# Editing a nanobody against Synechocystis glutaminase

The surface this nanobody covers on glutaminase (glsA) from Synechocystis sp. is a helix and its neighbouring loops, where leucines and prolines lie among polar and acidic side chains. All structures and binding outcomes here are computed, not measured.

Target sequence: MGIGVNSDPKVVHHQSIPKPNAMAIANYRAITTKQWQTWVEAARLQALNGKLPQYIPQLSLVDPGNFALDIGDQNGIIYEAGDTDLTFSLMSVVKPFLWLYILHHRGWQWAEQKVGDRPSHLPFNSVEQLEQDGGYPRNTMVNSGAICLAGHIPGATIEQRCENFLTWLNHTAQCQLWLDQELLASVHSLPNPRNLAIAHLLAAKGYVEDATLALETYNQLCCLSGCLKDLFKLGLMLQCPQPPLQPDTTARVKATMAKAGLYEMSEAFFRRTGFICKSGVSGLILACLPAPSPTIFACYSPPLNEEGNPVAPLALLEFLAEFTSRN

Starting binder: EVQLVESGGGLVQPGGSLRLSCAASGFTFSSLGMAWYRQAPGKGRELVAGIFSGGSTSYADSVKGRFTISRDNAKNTLYLQMNSLRPEDTAVYYCVTSTYEYPSGRTRTQYWGQGTLVTVSS

Here is the predicted structure of the unmutated complex.
């Protein structure tokens, strides 16, 4: 047990994140097709100034003009644009669902012994933050938390662990995700000394049993891939959980996303907009939007800003936020 | 003042070629991504090709393999080489760029040229 583990005996078991003040009750179905088209055009023009990630070769080879958008709820799609058959890797977007998996199978009391639910103000891959916290990861949206949780997926081999998670996720969300072997090979071709150091520190402090197993399981989970329909269904599962998933479990996942899902901008963006988001470096944003009917925003556009958030999806969320604040 | 001035449009037979040019001024040309859009009569604007600030390019499916976007930073000029033209390529072609202010993304301006007409007559 690392120093500082359970130093917060007052950690609340419920969804305790502040709700956005002034958020209007949005009616996304009232937005006209012409308005959506105008926003999509503007967002895609902004994406011209984004860049593909260079540190994962397979991600640097995608068509930067790829685009797909679904916004909708359990009653159906409100607006759809782009090529919804495009495929992409989840990358960091898998992290909320790894958190969901662990909370569902192990429960909160077990999970809080392994990972916190507090924001980090150092980079998402910071070894220094993990050292300062005695090996106890700040939250599940940073690499230390996700590697820790990946180390607790049951299975005799790394492949079995990934398959156990993948099979559960596909069944629970009604998705058709798969492990992209070519992307995984690309990830293996590059050293990642920060993630290696994180995995070893977790093992040295007793948060995982096997650093190599935890890290490689995490690497495989990041290479799970799908299309826009799968991403939308993942969002629907968070917004409209069905038994055996408990609403409290998905609420905890969303609370962590609100604090940490968009890197350094997470808390400010959530406080201003009420949008609960997770971004991924392949060009994804998955967002839960406030509304009388639980609403999902799923968007793919590869070009990233300097912080690693996708330019076009973020621009669309800003347009939506501005529109709802006026109405 | 940002200005985008397209040229090179005209009448061409199916299967022919044209090269469009866009002379740009009023901004640091090499720092912004640029695109060609087109608008056929009675239709909305559609993206034809984009060149991103990192140098990568993208094309609409309808023009892949026939059109090539390029830029010459020394001349502040964007190009669209159009080969194997078809009647459905008939449209006004626009040169376009957009400024972008991170982190908010809320301060932005789109700049559109006046357009150049391409007519592909069978």
């Amino acid at each position: 047990m690392g120093i500082g583990v359970n130093s917060d005996p007052k950690v609340v078991h419920h969804q305790s994140i502040p709700k956005p003040n002034a958020m209007a009750i949005a009616n996304y179905r009232a937005i006209t097709t012409k308005q959506w088209q105008t926003w999509v055009e503007a967002a895609r023009l902004q994406a011209l100034n984004g860049k593909l990630p260079q540190y994962i070769p397979q991600l640097s080879l995608v068509d930067p003009g790829n685009f797909a958008l679904d916004i909708g709820d359990q009653n159906g799609i409100i607006y759809e644009a782009g090529d919804t058959d495009l495929t992409f890797s989840l990358m960091s977007v898998v992290k909320p669902f790894l958190w969901l998996y662990i909370l569902h199978h192990r429960g909160w009391q077990w999970a809080e012994q392994k990972v916190g639910d507090r924001p980090s103000h150092l980079p998402f891959n910071s070894v220094e933050q993990l050292e300062q916290d005695g090996g106890y990861p700040r939250n599940t949206m940073v690499n230390s938390g996700a590697i820790c949780l990946a180390g607790h997926i049951p299975g005799a081999t790394i492949e079995q662990r990934c398959e156990n998670f993948l099979t559960w996720l596909n069944h629970t969300a009604q998705c058709q995700l798969w492990l992209d072997q070519e992307l995984l090979a690309s990830v293996h071709s590059l050293p990642n000394p920060r993630n290696l150091a994180i995995a070893h520190l977790l093992a040295a402090k007793g948060y995982v049993e096997d650093a190599t197993l935890a890290l490689e399981t995490y690497n495989q989970l990041c290479c799970l891939s799908g299309c826009l329909k799968d991403l939308f269904k993942l969002g629907l599962m968070l917004q409209c959980p069905q038994p055996p998933l408990q609403p409290d479990t998905t609420a905890r996942v969303k609370a962590t996303m609100a604090k940490a899902g968009l890197y350094e901008m997470s808390e400010a963006f959530f406080r201003r907009t009420g949008f609960i988001c997770k971004s991924g470096v392949s060009g994804l944003i998955l967002a839960c939007l406030p509304a009388p009917s639980p609403t999902i925003f799923a968007c793919y556009s590869p070009p990233l800003n300097e912080e690693g958030n996708p330019v076009a999806p973020l621009a669309l969320l800003e347009f939506l936020a501005e529109f709802t604040s006026r109405n | 003042e940002v200005q985008l001035v397209e040229s090179g449009g005209g009448l061409v037979q199916p299967g022919g070629s044209l090269r469009l040019s866009c002379a740009a001024s009023g901004f640091t040309f090499s720092s912004l991504g640029m695109a060609w859009y087109r608008q056929a009569p009675g239709k909305g604007r559609e993206l034809v090709a984009g060149i991103f600030s990192g140098g990568s390019t993208s094309y609409a499916d309808s023009v892949k393999g026939r059109f090539t976007i390029s830029r010459d930073n020394a001349k502040n000029t964007l190009y669209l080489q159009m080969n194997s033209l078809r009647p459905e390529d008939t449209a006004v072609y626009y040169c376009v760029t957009s400024t972008y202010e991170y982190p908010s993304g809320r301060t932005r301006t789109q700049y559109w040229g006046q357009g150049t007409l391409v007519t592909v007559s069978s």

Numbering runs sequentially along each chain, without an antibody scheme. Each mutant is compared with the baseline, the best design so far.

## G33L

This variant is predicted to bind far less tightly than the baseline. Binder G33, in CDR1, hydrogen-bonds through its backbone to target N49. With leucine, the binder has no reliable placement, possibly because such a close approach leaves no room for a side chain.

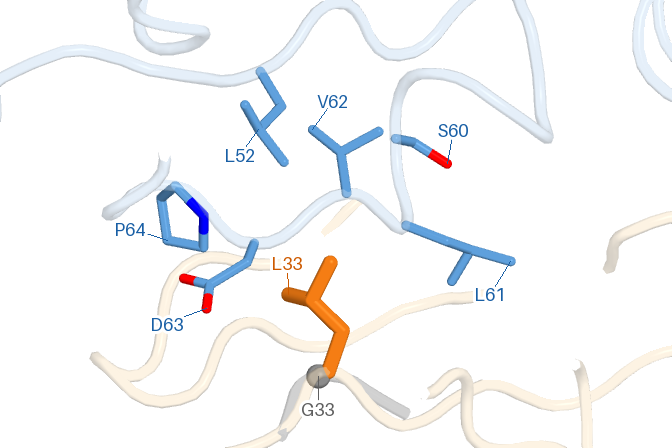
G33L near target S60, L61, D63 and P64, with the old binder laid onto the new pose, the old residue gray, the new orange and the target blue. Each close-up shows one of several predicted models, with close polar atoms joined by dashes; the discussion ignores those that don't recur across predictions.

## R108L

In a word, the prediction for R108L is neutral. Binder R108, in CDR3, hydrogen-bonds to target Q46 and rests against Q46 and F319. Leucine keeps only the Q46 packing, while binder Y102 gains contacts with target Q46 and L314 that may compensate. The baseline stays.

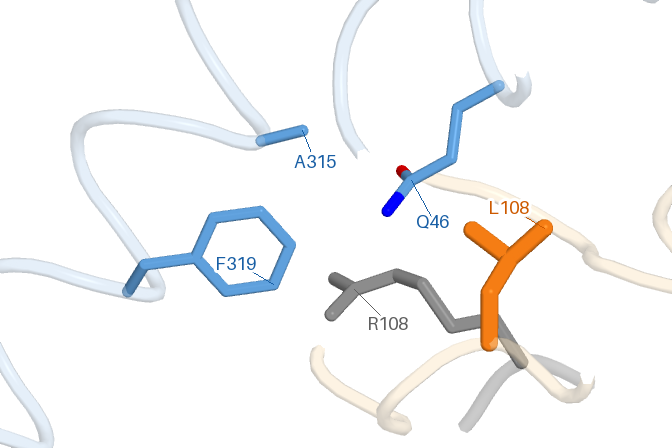
R108L with target Q46, A315 and F319.

## F52L

I'd call F52L a heavy loser for predicted binding. Binder F52, in CDR2, nestles among target A47, L48, P64, G65 and P303. The mutant cannot be placed with confidence, suggesting that leucine is too small or poorly shaped to replace the ring.

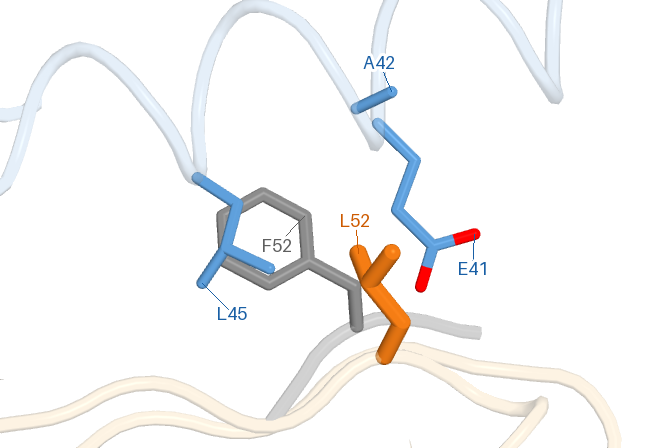
F52L with target E41, A42 and L45, the old binder laid onto the new pose.

## G33N

The G33N variant is expected to bind far more weakly than the baseline. Where glycine offers its backbone to target N49, asparagine yields no dependable complex. Polar and nonpolar replacements both fail, which points to glycine's size or backbone flexibility.

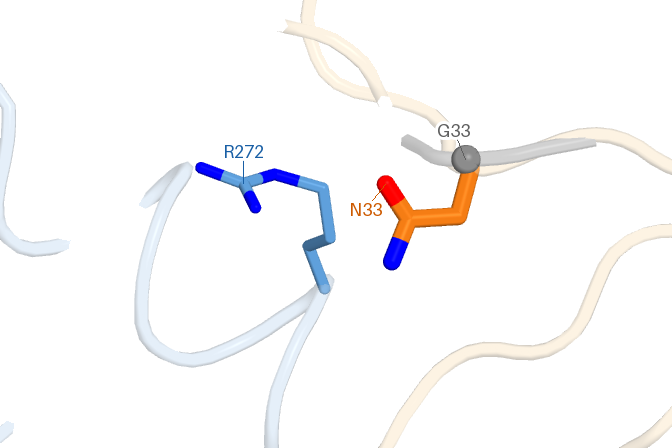
G33N with target R272, the old binder laid onto the new pose.

## R108W

Summed up in a word, R108W is better for modelled binding. Tryptophan lies against target Q46 without arginine's hydrogen bond or F319 contact, and binder R106 leaves target E318. These losses do not explain the gain, though a broad ring may cover Q46 better than arginine or leucine does. R108W joins the baseline.

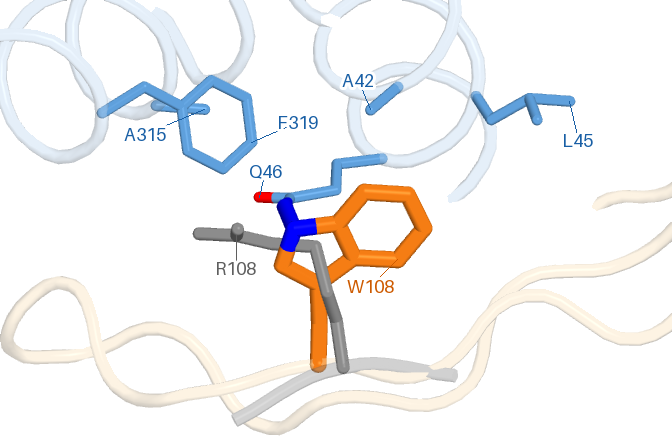
R108W with target A42, L45, Q46 and F319.

## L32Q and F52W

I'd call this pair neutral for predicted binding. In CDR1, binder L32 only grazes target N49, whereas glutamine hydrogen-bonds to it. Binder W52 occupies phenylalanine's patch and bonds to the backbone of target A47. Elsewhere, binder Y37 loses target E41 and binder S58 loses its bond to target G65, so gains and losses may cancel. Neither edit is kept.

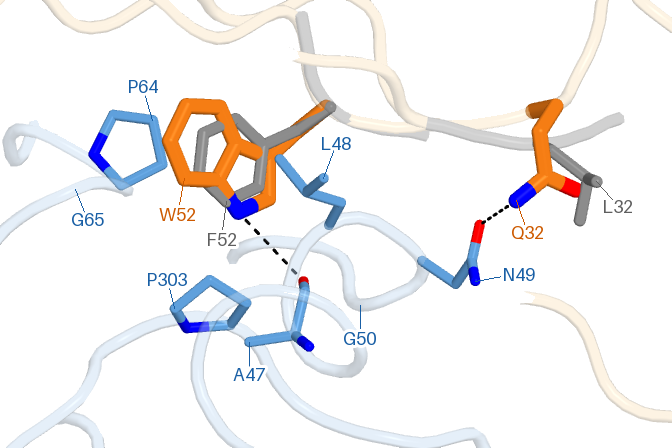
L32Q and F52W with target A47, L48, N49, P64 and P303.

## S53P

This variant's computed binding is far weaker than the baseline's. Binder S53, in CDR2, touches target N49 and shares a backbone-to-backbone hydrogen bond with target L48. With proline, no trustworthy arrangement emerges. Proline lacks an amide hydrogen and restricts the backbone, either of which could disrupt that pairing.

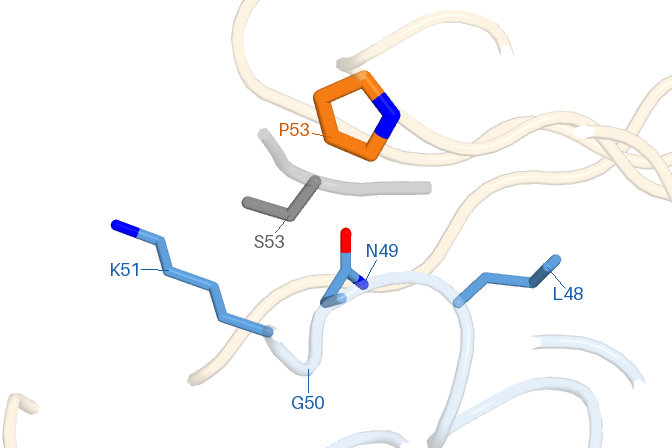
S53P with target L48, N49, G50 and K51.

## S98D

The short verdict on S98D is much worse predicted binding. Binder S98, in CDR3, sits against target L45 and bonds through its backbone to target N49. The mutant's position on the target is uncertain; burying a charge beside a leucine is a plausible cost.

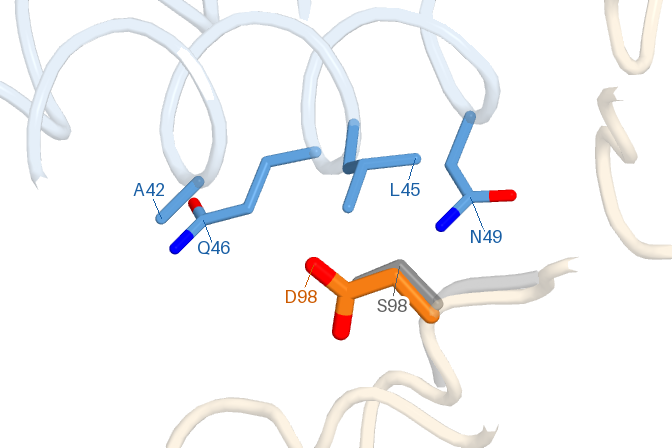
S98D with target A42, L45, Q46 and N49.

## F52Y and V96A

I'd call this pair a winner for predicted binding. Binder Y52 preserves the ring's contacts with target A47, L48, P64 and P303, and adds a hydrogen bond to the P64 backbone. In CDR3, A96 meets target L45 as valine does, and binder S98 gains contact with target Q46. The new bond is an attractive explanation, but neither edit is tested alone. Both join the baseline.

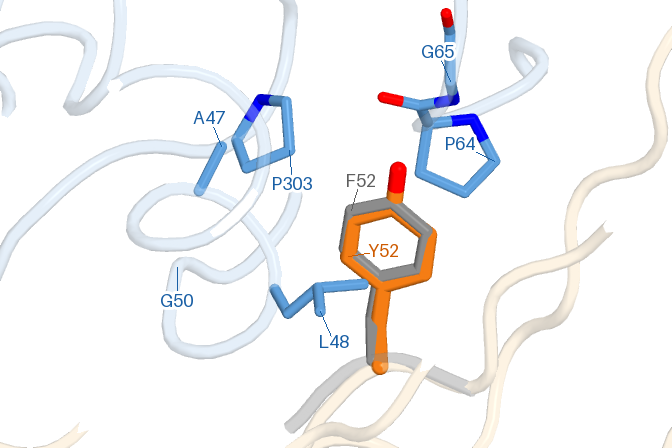
F52Y with target A47, L48, P64, G65 and P303.

## L32Q

The L32Q variant is modelled to bind about as tightly as the baseline. Glutamine again turns a glancing contact with target N49 into a hydrogen bond. Such a bond may earn little when it merely replaces bonds to water. The baseline keeps leucine.

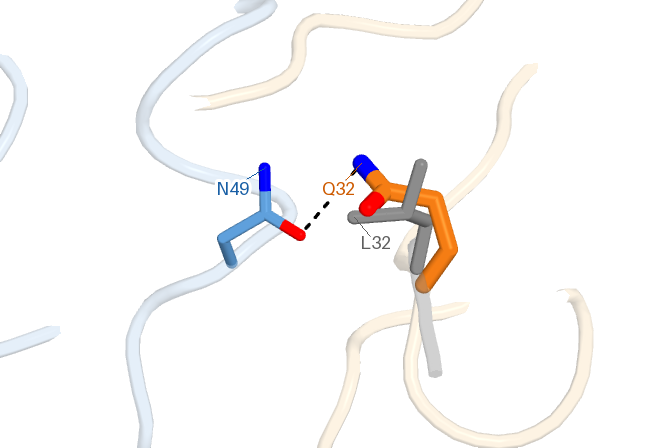
L32Q with target N49.

## L32Y

In brief, the prediction for L32Y is slightly better. Tyrosine, like leucine, hardly reaches target N49, and binder S58 loses its hydrogen bonds to target D63 and G65. The contacts do not account for this small gain. L32Y is carried forward.

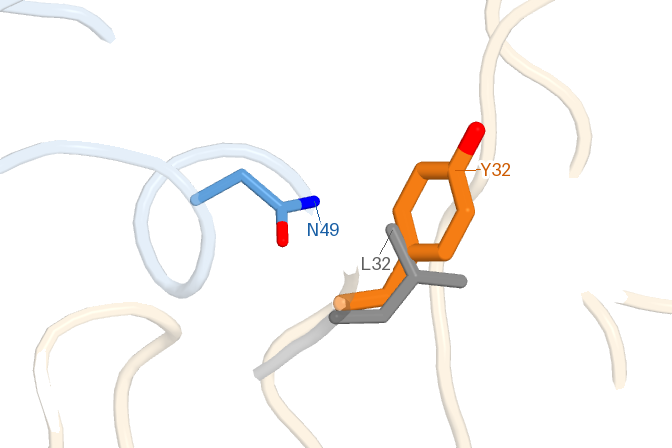
L32Y with target N49.

## Y32S

I'd call Y32S neutral for expected binding. Serine also just brushes target N49, while binder S58 recovers its bond to target D63. Position 32 seems tolerant of very different side chains, probably because it is peripheral. Tyrosine stays.

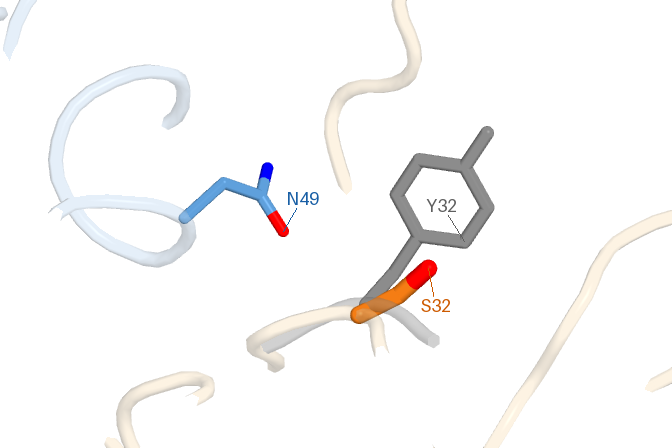
Y32S with target N49.

## G50W and S53Y

This variant is predicted to bind far less tightly than the baseline. Binder G50, in CDR2, scarcely meets target L48, while tryptophan presses against target R44, L48 and G65. Binder Y53 retains the backbone bond to L48 and reaches target K51, but binder A35 loses its L48 contact. The added bulk may disturb the fit, though neither edit can be blamed alone. Both are dropped.

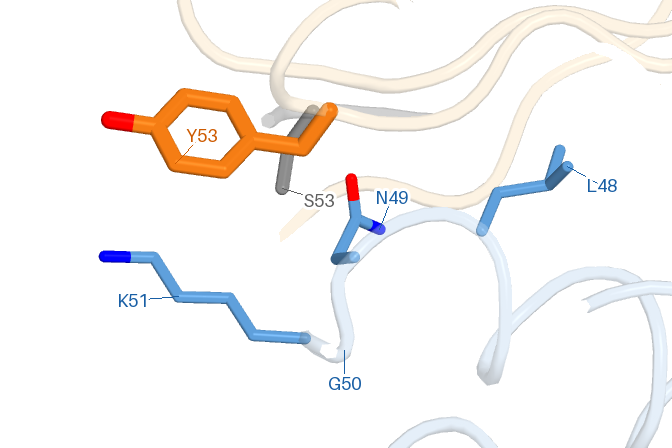
S53Y with target L48, N49, G50 and K51.

## S56G

My word for S56G's computed effect is neutral. Binder S56, in CDR2, leans on target P64, while glycine makes no lasting contact, so this side chain appears dispensable. Binder A35 loses target L48 here too, suggesting that this loss alone does not explain the previous result. The baseline is unchanged.

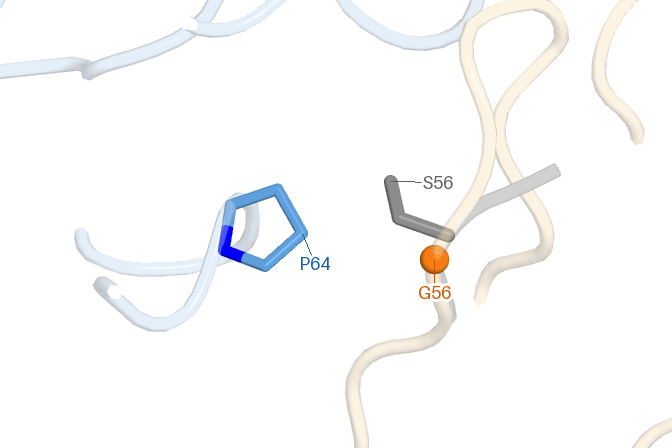
S56G with target P64.

## The final design: L32Y, F52Y, V96A and R108W

The best design of the series is predicted to bind far better than the start, and its interface is modelled with confidence.

Final binder: EVQLVESGGGLVQPGGSLRLSCAASGFTFSSYGMAWYRQAPGKGRELVAGIYSGGSTSYADSVKGRFTISRDNAKNTLYLQMNSLRPEDTAVYYCATSTYEYPSGRTWTQYWGQGTLVTVSS

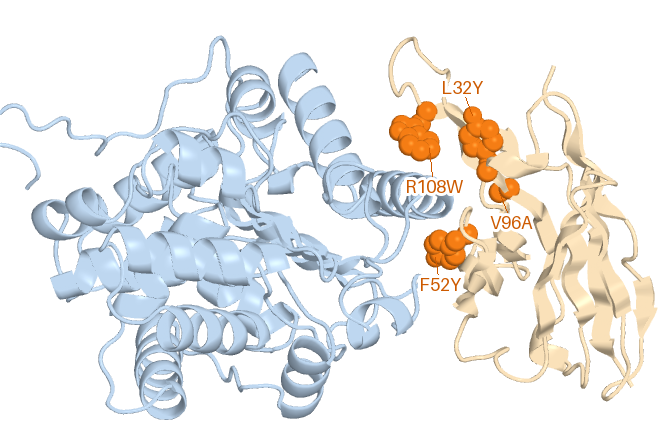
The whole final complex, with the target pale blue, the binder pale orange and side chains that differ from the start as orange spheres.

## What this target wants

The predictions favor a close fit along the target helix. Binder Y37, A96, S98, Q110 and W112 surround target L45, while the backbones of binder G33 and S98 bond to target N49, and that of binder S53 to target L48. Framework R45 and K64 form salt bridges with target E41 and D63 respectively, though no edit tests them.

They also favor aromatic rings at binder positions 52 and 108: tyrosine against the target patch around L48 and P64, tested together with alanine at binder position 96, and tryptophan over target Q46. Binder positions 32 and 56 are more forgiving, with tyrosine slightly ahead of leucine at 32.

The predictions argue against giving binder G33 a side chain, replacing the ring at 52 with leucine, placing proline at 53 or aspartate at 98, and enlarging 50 and 53 together.